The target was an acyl carrier protein from Ruminococcus, possibly one domain of a longer chain. The site was a mostly helical surface with adjoining loops, where hydrophobic side chains lay among polar and charged ones. The binder was an antibody Fv. All structures and outcomes here were computed, and none was tested in an experiment.

Target sequence: MFEIMKKVLEEEYGITDIAPDMNIRRDLGLSSFDLMNLICIVEERFGIELDEEQYRHLTTVGEMCDMVGALAEKQGI

Starting design: VH: EVQLVQSGAEVKKPGSSVKVSCKASGYIVSDEPLHWVRQAPGQSLEWIGYILDAKRITDYNQKFKNRATLTVDNPTNTAYMELSSLRSEDTAFYYCVNMKLSASYWGQGTLVTVSS VL: DIQLTQSPSTLSASVGDRVTITCRASESDDDEDDNFVTWFQQKPGKAPKLLMYANSNLASGVPSRFSGSGSGTEFTLTISSLQPDDFATYYCQQVVGEIVSFGQGTKVEVK

Predicted complex (target, then binder):
């Protein structure tokens, strides 16, 4: 999951040298709207559905990858 | 390629409403946050609000909260901004904008003139 | 409630000059450890064009004479050697929570 997410961040946002412990806002500089857009890209790519409660509390790249990976398994992906 | 194509210029009387369209191509407009921004001639940019239609989210700058309405028509891949109770100070170019961190896609702008 | 104030509002410069534009936020949001600004360039009759994002990253196709820095409540855009194509109005933008704010703009005009 992390390597796929890393490619998405590089391709869509031009962000390189991504580590799992990086803070989405503080280290990557993603606004709330950048995060919303990223979530929509991820939902479409992995066939999952996230709600605001699930993604508004994400802090790090690793947390996002763990949540997406868990939801993809739960929804049969 | 992402493109946003807006409806043509409009002349309105005070107290009326205007509805500006924004047709997207190259992506599904419902699936990404779409912002509306205006600019009075010779003035700065002013954010109106955004819509993320797939999540049924809209939110507005407090200044416009009671007058602006943002919608999406999925079959036509078209977003709309409606502004009611128009005043002369609403004379501006209105833009739809897809704002990403490393890229932004702007409509060509729609001049709305409110003449007393 | 975040207000972005740019200085100067208008700047007269010559080709080759070093130009610095400042964007100051009225306050730092306690929910944001680091604030980031986006810079736009706008020429008359055109929509704004993305110039820089996350304080210091150049948008695609933007020349390396543009640079940016800043943190907290103060951010700068610098043009190391002004070119004829750089006469334009520059806007900073910040997103705090789900609120988008723009600076009032800085017009860079020929001296």
């Amino acid at each position: 999951m992390f390597e796929i997410m890393k490619k998405v961040l590089e391709e869509e946002y031009g962000i390189t040298d991504i580590a799992p412990d990086m803070n989405i806002r503080r280290d990557l500089g993603l606004s709330s709207f950048d995060l919303m857009n990223l979530i929509c890209i991820v939902e479409e790519r992995f066939g999952i559905e996230l709600d605001e409660e699930q993604y508004r509390h994400l802090t790090t790249v690793g947390e996002m990858c763990d949540m997406v990976g868990a939801l993809a398994e739960k929804q049969g992906i | 390629e992402v493109q946003l194509v807006q409806s043509g210029a409009e002349v309105k009387k005070p107290g009326s409403s205007v509805k500006v369209s924004c047709k997207a191509s190259g992506y599904i407009v419902s699936d990404e946050p779409l912002h509306w921004v205006r600019q009075a001639p010779g003035q700065s940019l002013e954010w109106i609000g955004y819509i993320l239609d797939a999540k049924r989210i809209t939110d507005y700058n407090q200044k416009f909260k009671n007058r602006a309405t943002l919608t999406v028509d999925n079959p036509t891949n078209t977003a709309y901004m409606e502004l009611s109770s128009l005043r002369s100070e609403d004379t501006a170019f209105y833009y739809c904008v897809n704002m990403k961190l490393s890229a932004s896609y702007w409509g060509q702008g729609t001049l709305v003139t409110v003449s007393s | 409630d975040i207000q972005l104030t740019q200085s100067p509002s208008t700047l007269s410069a010559s080709v080759g000059d070093r130009v610095t534009i400042t964007c100051r936020a009225s306050e730092s949001d306690d929910d944001e450890d680091d604030n980031f600004v986006t810079w736009f360039q706008q020429k008359p009759g055109k929509a704004p064009k993305l110039l820089m994002y996350a304080n210091s990253n150049l948008a695609s196709g933007v020349p390396s004479r543009f640079s940016g820095s800043g943190s907290g409540t103060e951010f700068t855009l610098t043009i190391s050697s002004l070119q004829p194509d750089d006469f334009a109005t520059y806007y900073c933008q910040q997103v705090v929570g789900e609120i988008v704010s723009f600076g009032q703009g800085t017009k860079v005009e020929v001296k």

Numbering runs sequentially along each chain and follows no antibody scheme. Binder residues are marked VH or VL, and residues without a chain label belong to the target.

In the starting model, the target's Phe33 was surrounded by VH His35 and VH Tyr50 together with VL Val95, VL Glu98 and VL Val100. CDR-H2 also covered Met36 and Cys40, and VH Lys55 formed a salt bridge with Glu43. CDR-H3 lay against the region around Tyr13, while the acidic CDR-L1 faced Arg26.

The first mutant, VL D33E in CDR-L1, was predicted to be neutral. The aspartate had rested against Arg26 and formed a salt bridge with it, whereas the glutamate, one methylene longer, made no lasting contact with the target. That ion pair therefore seemed to contribute little. The starting design remained the running best.

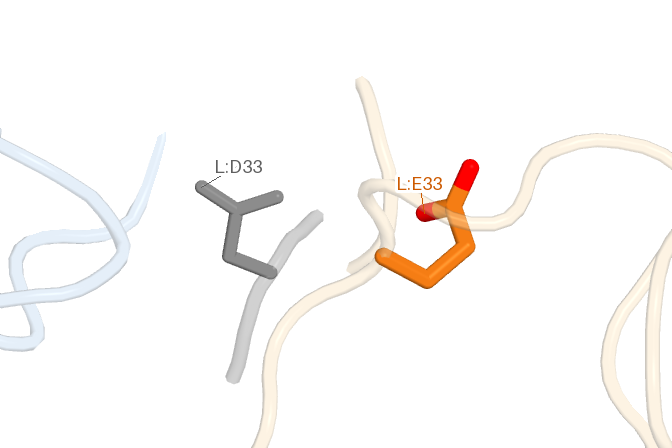
VL D33E, with the old binder laid onto the new pose, the old side chain in gray and the new in orange; target residues, blue in the close-ups, are too distant to be drawn here. Only one of the repeated predictions is pictured each time, with dashes for its possible hydrogen bonds; only those that persist from model to model count as bonds in the text.

VH L101F, in CDR-H3, was predicted to be beneficial and became the running best. Leucine had sat against Tyr13, Ile15, Leu30 and Asp34, with a hydrogen bond from its backbone to Asp34. Phenylalanine kept all of these and also reached Gly29, although VL Asp33 lost its packing against Arg26. The larger, flat ring probably filled this mostly hydrophobic patch more completely.

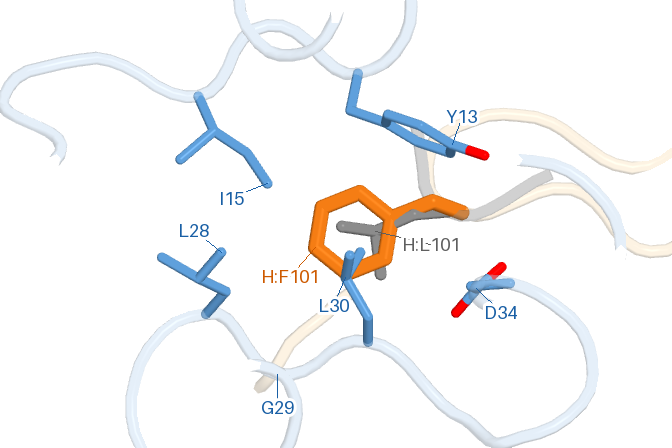
VH L101F among the target's Tyr13, Ile15, Leu28, Gly29, Leu30 and Asp34.

In CDR-H1, VH P33L was expected to make no real difference and was not kept. Like the proline, leucine touched Phe33, Met36 and Asn37, and it added a backbone hydrogen bond to Asn37. Elsewhere, VH Leu52 left Met36, VL Glu98 moved from Met36 to Phe33, and VH Asp31 came near the like-charged Glu44. These gains and losses may have cancelled.

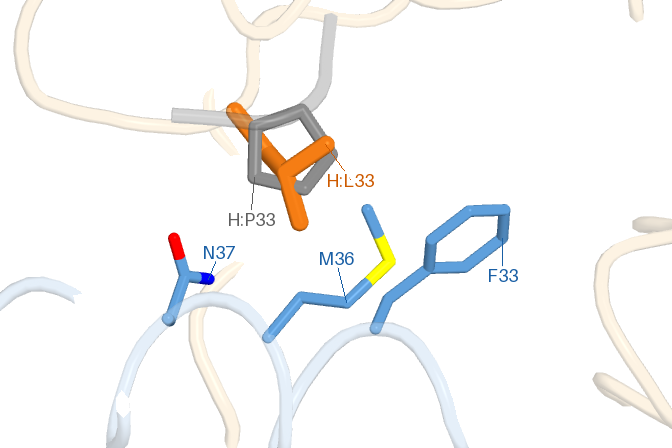
VH P33L beside the target's Phe33, Met36 and Asn37.

The charge reversal VH E32R, one position earlier, gave a predicted gain and was carried forward. Glutamate had only grazed Asn37. Arginine lay along Cys40 and Ile41 and formed a salt bridge with Glu44. In CDR-H3, VH Lys100 picked up a salt bridge with Glu12 and contact with Tyr13, and VH Ser102 hydrogen-bonded to the Tyr13 backbone. Arginine probably suited this helix because its long stem could cover nonpolar side chains while its positive tip met an acidic one.

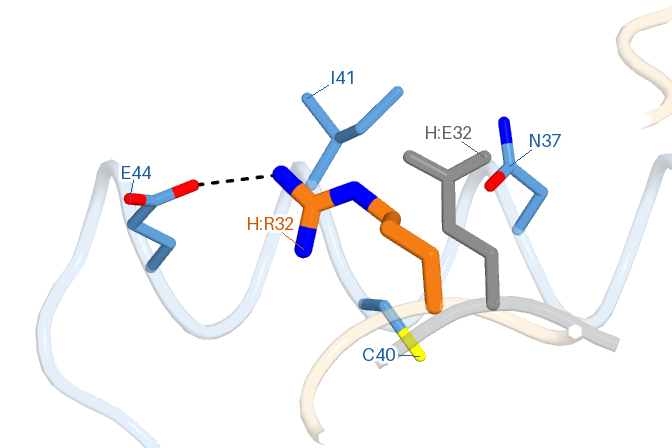
VH E32R with the target's Asn37, Cys40, Ile41 and Glu44.

VL D33E was tried on this new background and was again predicted to be neutral. Here the aspartate only brushed Arg26, and the glutamate made similarly faint contact with Arg25 and Arg26. Neither acid engaged the arginines firmly, and the running best was unchanged.

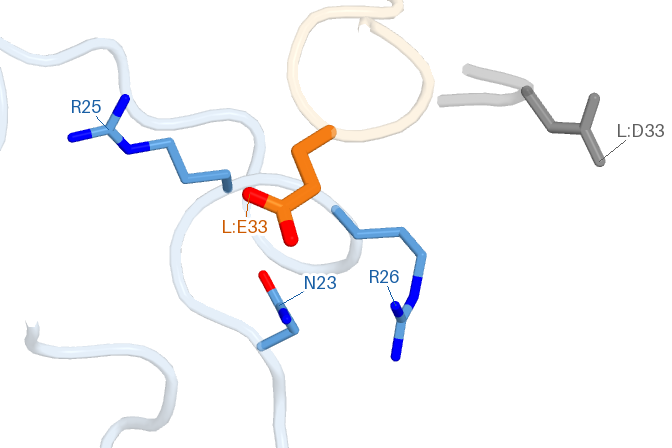
VL D33E near the target's Asn23, Arg25 and Arg26, with the old binder laid onto the new pose.

The double mutant VH P33V/VL F36H was predicted to stabilize the complex, and both replacements joined the running best. In CDR-H1, the proline had by then been resting on Asn37 alone. Valine contacted Phe33, Met36 and Asn37 and made a backbone hydrogen bond to Asn37, plausibly because it has the amide hydrogen that proline lacks. In CDR-L1, histidine lay against Arg26 and Gly29, just as phenylalanine had. VH Arg32 shifted from Cys40 to Asn37, VH Asp31 approached Glu44, and VH Lys100 and VH Ser102 lost their recently gained interactions with Tyr13.

The contacts changed more around the valine, but neither replacement was tested alone, so the gain belonged to the pair. Leucine at VH position 33 had made the same contacts with no predicted benefit, which suggested that the hydrogen bond was not a sufficient explanation.

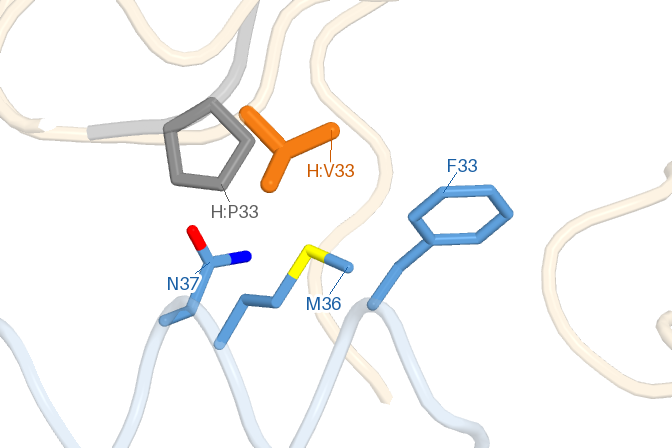
VH P33V with the target's Phe33, Met36 and Asn37.

VL I99L, in CDR-L3, was expected neither to help nor to hurt, and was dropped. Although the residues on either side touched Phe33, neither isomer at this position made persistent contact with the target.

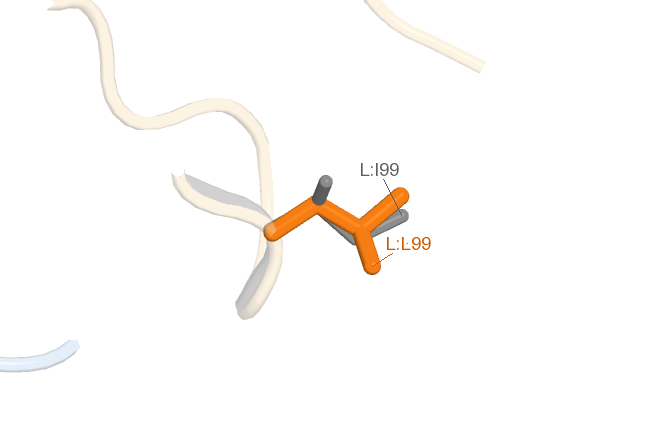
VL I99L, with no target residue close enough to be drawn.

The prediction for VL D31Y, in CDR-L1, was also neutral. Neither aspartate nor tyrosine settled against the target, so the aromatic ring added no steady packing. The nearby VL Asp33 gained a hydrogen bond to Asn23, to no apparent effect, and the replacement was not retained.

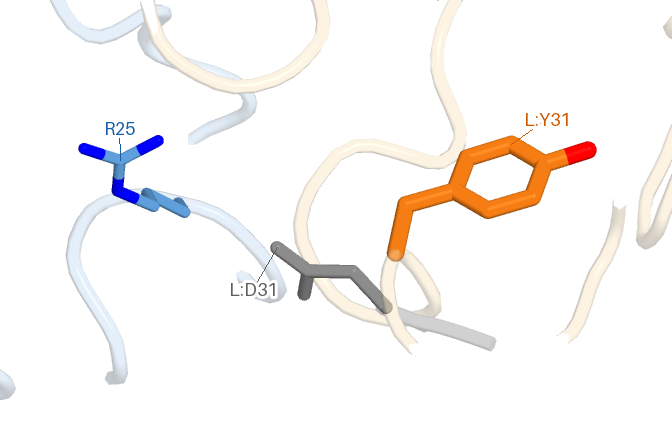
VL D31Y and the target's Arg25.

VL G97R, in CDR-L3, brought no predicted change, so glycine stayed. Both residues hydrogen-bonded to Ser32 through the binder's backbone, and the arginine side chain found no partner. A main-chain contact can survive a large change of side chain when there is room for it.

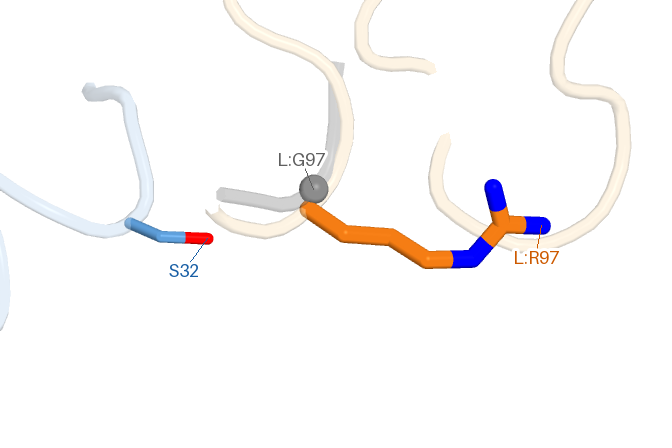
VL G97R next to the target's Ser32.

VH Y50E, in CDR-H2, was predicted to be strongly deleterious and was rejected. Tyrosine had covered both Phe33 and Met36, while glutamate reached only Phe33. VL Glu98 also lost Met36, and new contacts from VH Leu52 to Met36 and from VH Ser102 to the Tyr13 backbone did not make up the difference. The likely cause was the loss of a broad ring at the hydrophobic center of the site, perhaps worsened by the cost of burying a charge there.

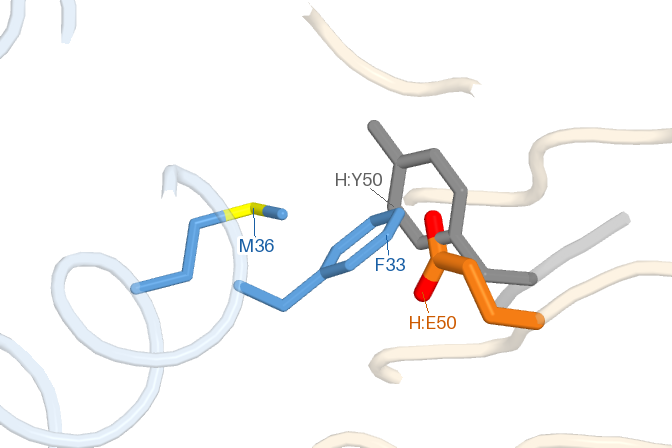
VH Y50E with the target's Phe33 and Met36.

Back in CDR-H1, VH D31L was predicted to be neutral and was not adopted. Aspartate had sat close to the negative charge of Glu44. Leucine removed that pairing but only skimmed Cys40 and Glu44, while VL Asp33 gained a salt bridge with Arg25. The apparent repulsion probably cost little, as can happen when water screens the charges.

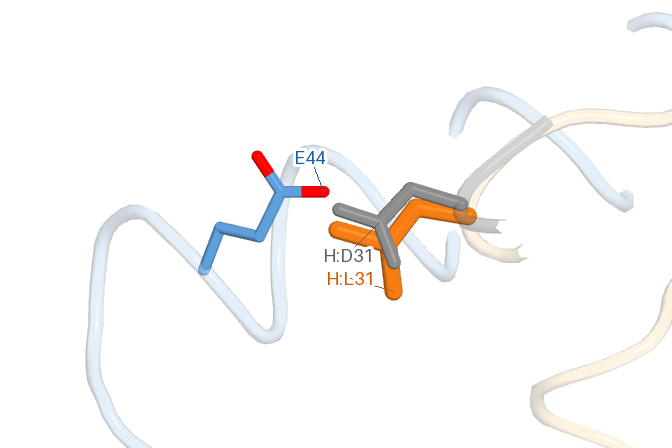
VH D31L near the target's Glu44.

Neither a gain nor a loss was predicted for VL D34E, in CDR-L1. Aspartate and glutamate each formed a salt bridge with Arg25, whose flexible side chain seemed able to meet an acid of either length. The running best kept its aspartate.

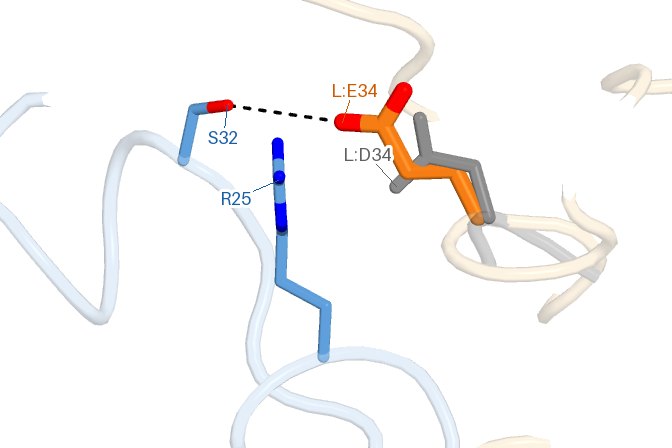
VL D34E with the target's Arg25 and Ser32.

VH D31R/VL E32D, which changed CDR-H1 and CDR-L1 together, was expected to leave the complex about as stable as before. Arginine removed the like charge beside Glu44, but it made only glancing contact with Cys40 and Glu44 and formed no salt bridge. The VL glutamate had no stable contact, and the aspartate replacing it scarcely reached Arg26. Placing opposite charges near each other was apparently not enough, and neither replacement was kept.

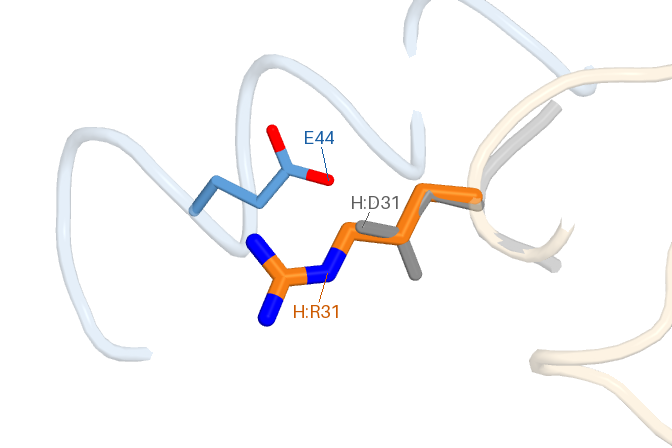
VH D31R near the target's Glu44.

VL D33E came up again on the current running best, and the prediction was neutral. This time aspartate lay against Arg25 and Arg26 and paired with Arg26. Glutamate instead packed and paired with Arg25 and hydrogen-bonded to Asn23. The exchange of partners seemed an even trade, and aspartate remained.

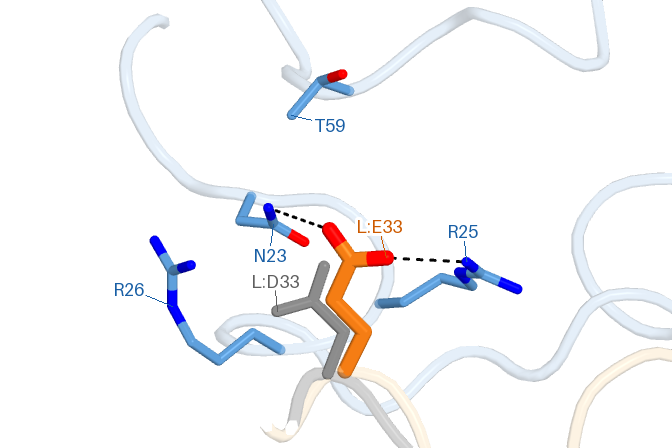
VL D33E among the target's Asn23, Arg25, Arg26 and Thr59.

The CDR-H3 mutant VH M99N/S102M was predicted to be neutral and was set aside. VH Met99 had lightly touched Asp34 and Asn37, and asparagine kept only the faint contact with Asn37. VH Ser102 had just brushed Tyr13, whereas methionine packed against Tyr13 and Gly14. Either the added packing was worth little or the other replacement offset it.

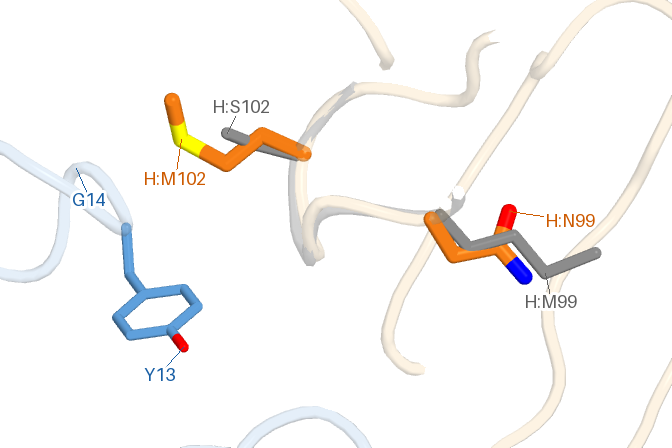
VH M99N/S102M with the target's Tyr13 and Gly14.

VH Y50L/M99T, spanning CDR-H2 and CDR-H3, produced a large predicted loss and was discarded. Leucine kept the tyrosine's contact with Phe33 but missed Met36. Threonine grazed only Asn37, where methionine had also grazed Asp34. The binder shifted on the target, VH Arg32 lost its salt bridge with Glu44, and VH Val33 came away from Phe33.

The two replacements were not separated, so threonine may have contributed. Still, VH position 99 had already changed in a neutral mutant, whereas both mutants lacking VH Tyr50 fared far worse. Because leucine is uncharged and hydrophobic, the missing ring and its reach to Met36 offered a better shared explanation than charge.

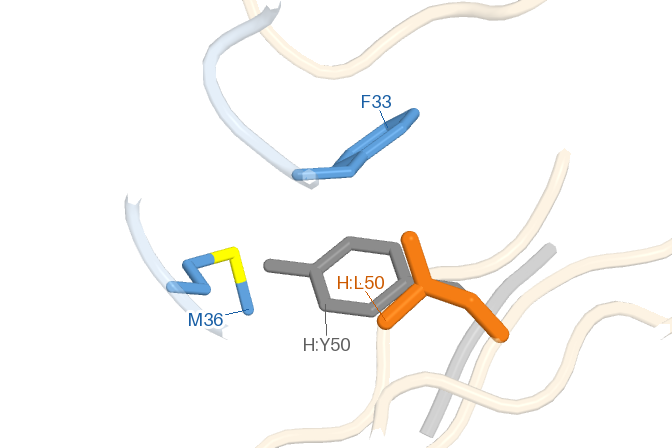
VH Y50L with the target's Phe33 and Met36.

VH D31N, in CDR-H1, was expected to have no appreciable effect and was not carried forward. The amide turned the aspartate's like-charge approach to Glu44 into a hydrogen bond. Although that looked chemically favorable, the outcome matched those of the leucine and arginine mutants, suggesting that this position mattered little.

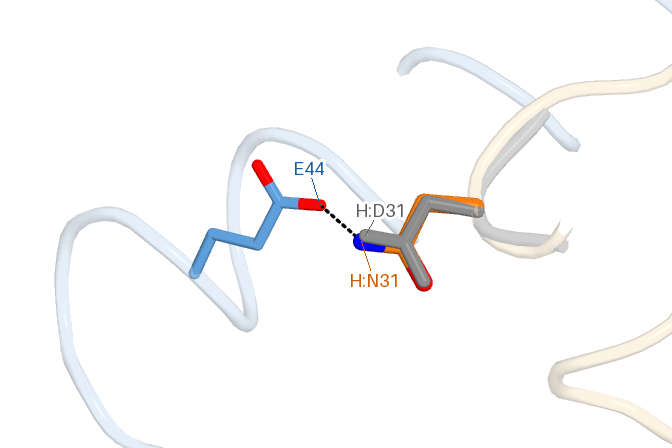
VH D31N near the target's Glu44.

The best design overall carried VH E32R/P33V/L101F and VL F36H. It was predicted to be a large gain over the starting design, and its interface was modelled with confidence.

Final design: VH: EVQLVQSGAEVKKPGSSVKVSCKASGYIVSDRVLHWVRQAPGQSLEWIGYILDAKRITDYNQKFKNRATLTVDNPTNTAYMELSSLRSEDTAFYYCVNMKFSASYWGQGTLVTVSS VL: DIQLTQSPSTLSASVGDRVTITCRASESDDDEDDNHVTWFQQKPGKAPKLLMYANSNLASGVPSRFSGSGSGTEFTLTISSLQPDDFATYYCQQVVGEIVSFGQGTKVEVK

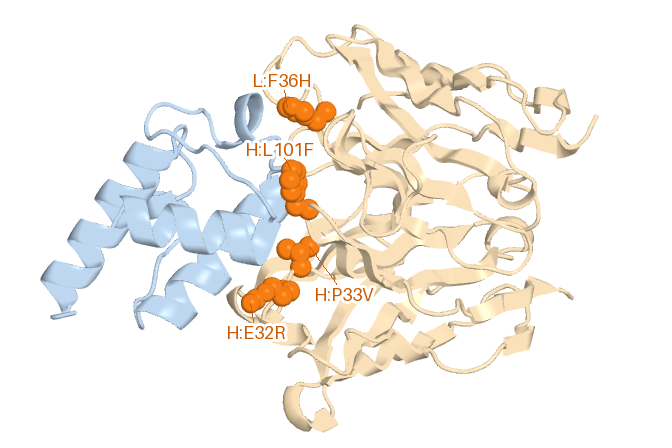
The whole final complex, with the target in pale blue, the binder in pale orange and the side chains that differ from the start as orange spheres.

Against this target, the predictions favored close packing around Phe33 and Met36, with tyrosine at VH position 50 spanning both. They preferred phenylalanine to leucine at VH 101, on the patch formed by Tyr13, Ile15, Gly29 and Leu30, and arginine to glutamate at VH 32, where it lay on Ile41 and paired with Glu44. Valine at VH 33 and histidine at VL 36 were favored as a pair. VH His35, VL Val95, VL Glu98 and VL Val100 completed the enclosure of Phe33, while VH Leu52 met Cys40 and VH Lys55 paired with Glu43, though none of these was varied.

The predictions were largely indifferent to the replacements tried at VH 31, at VL 97 and 99, and along the acidic stretch of CDR-L1, even when polar contacts appeared or changed partners. The main thing they argued against was trading the aromatic ring at VH 50 for a smaller side chain, whether acidic or aliphatic, that no longer reached Met36.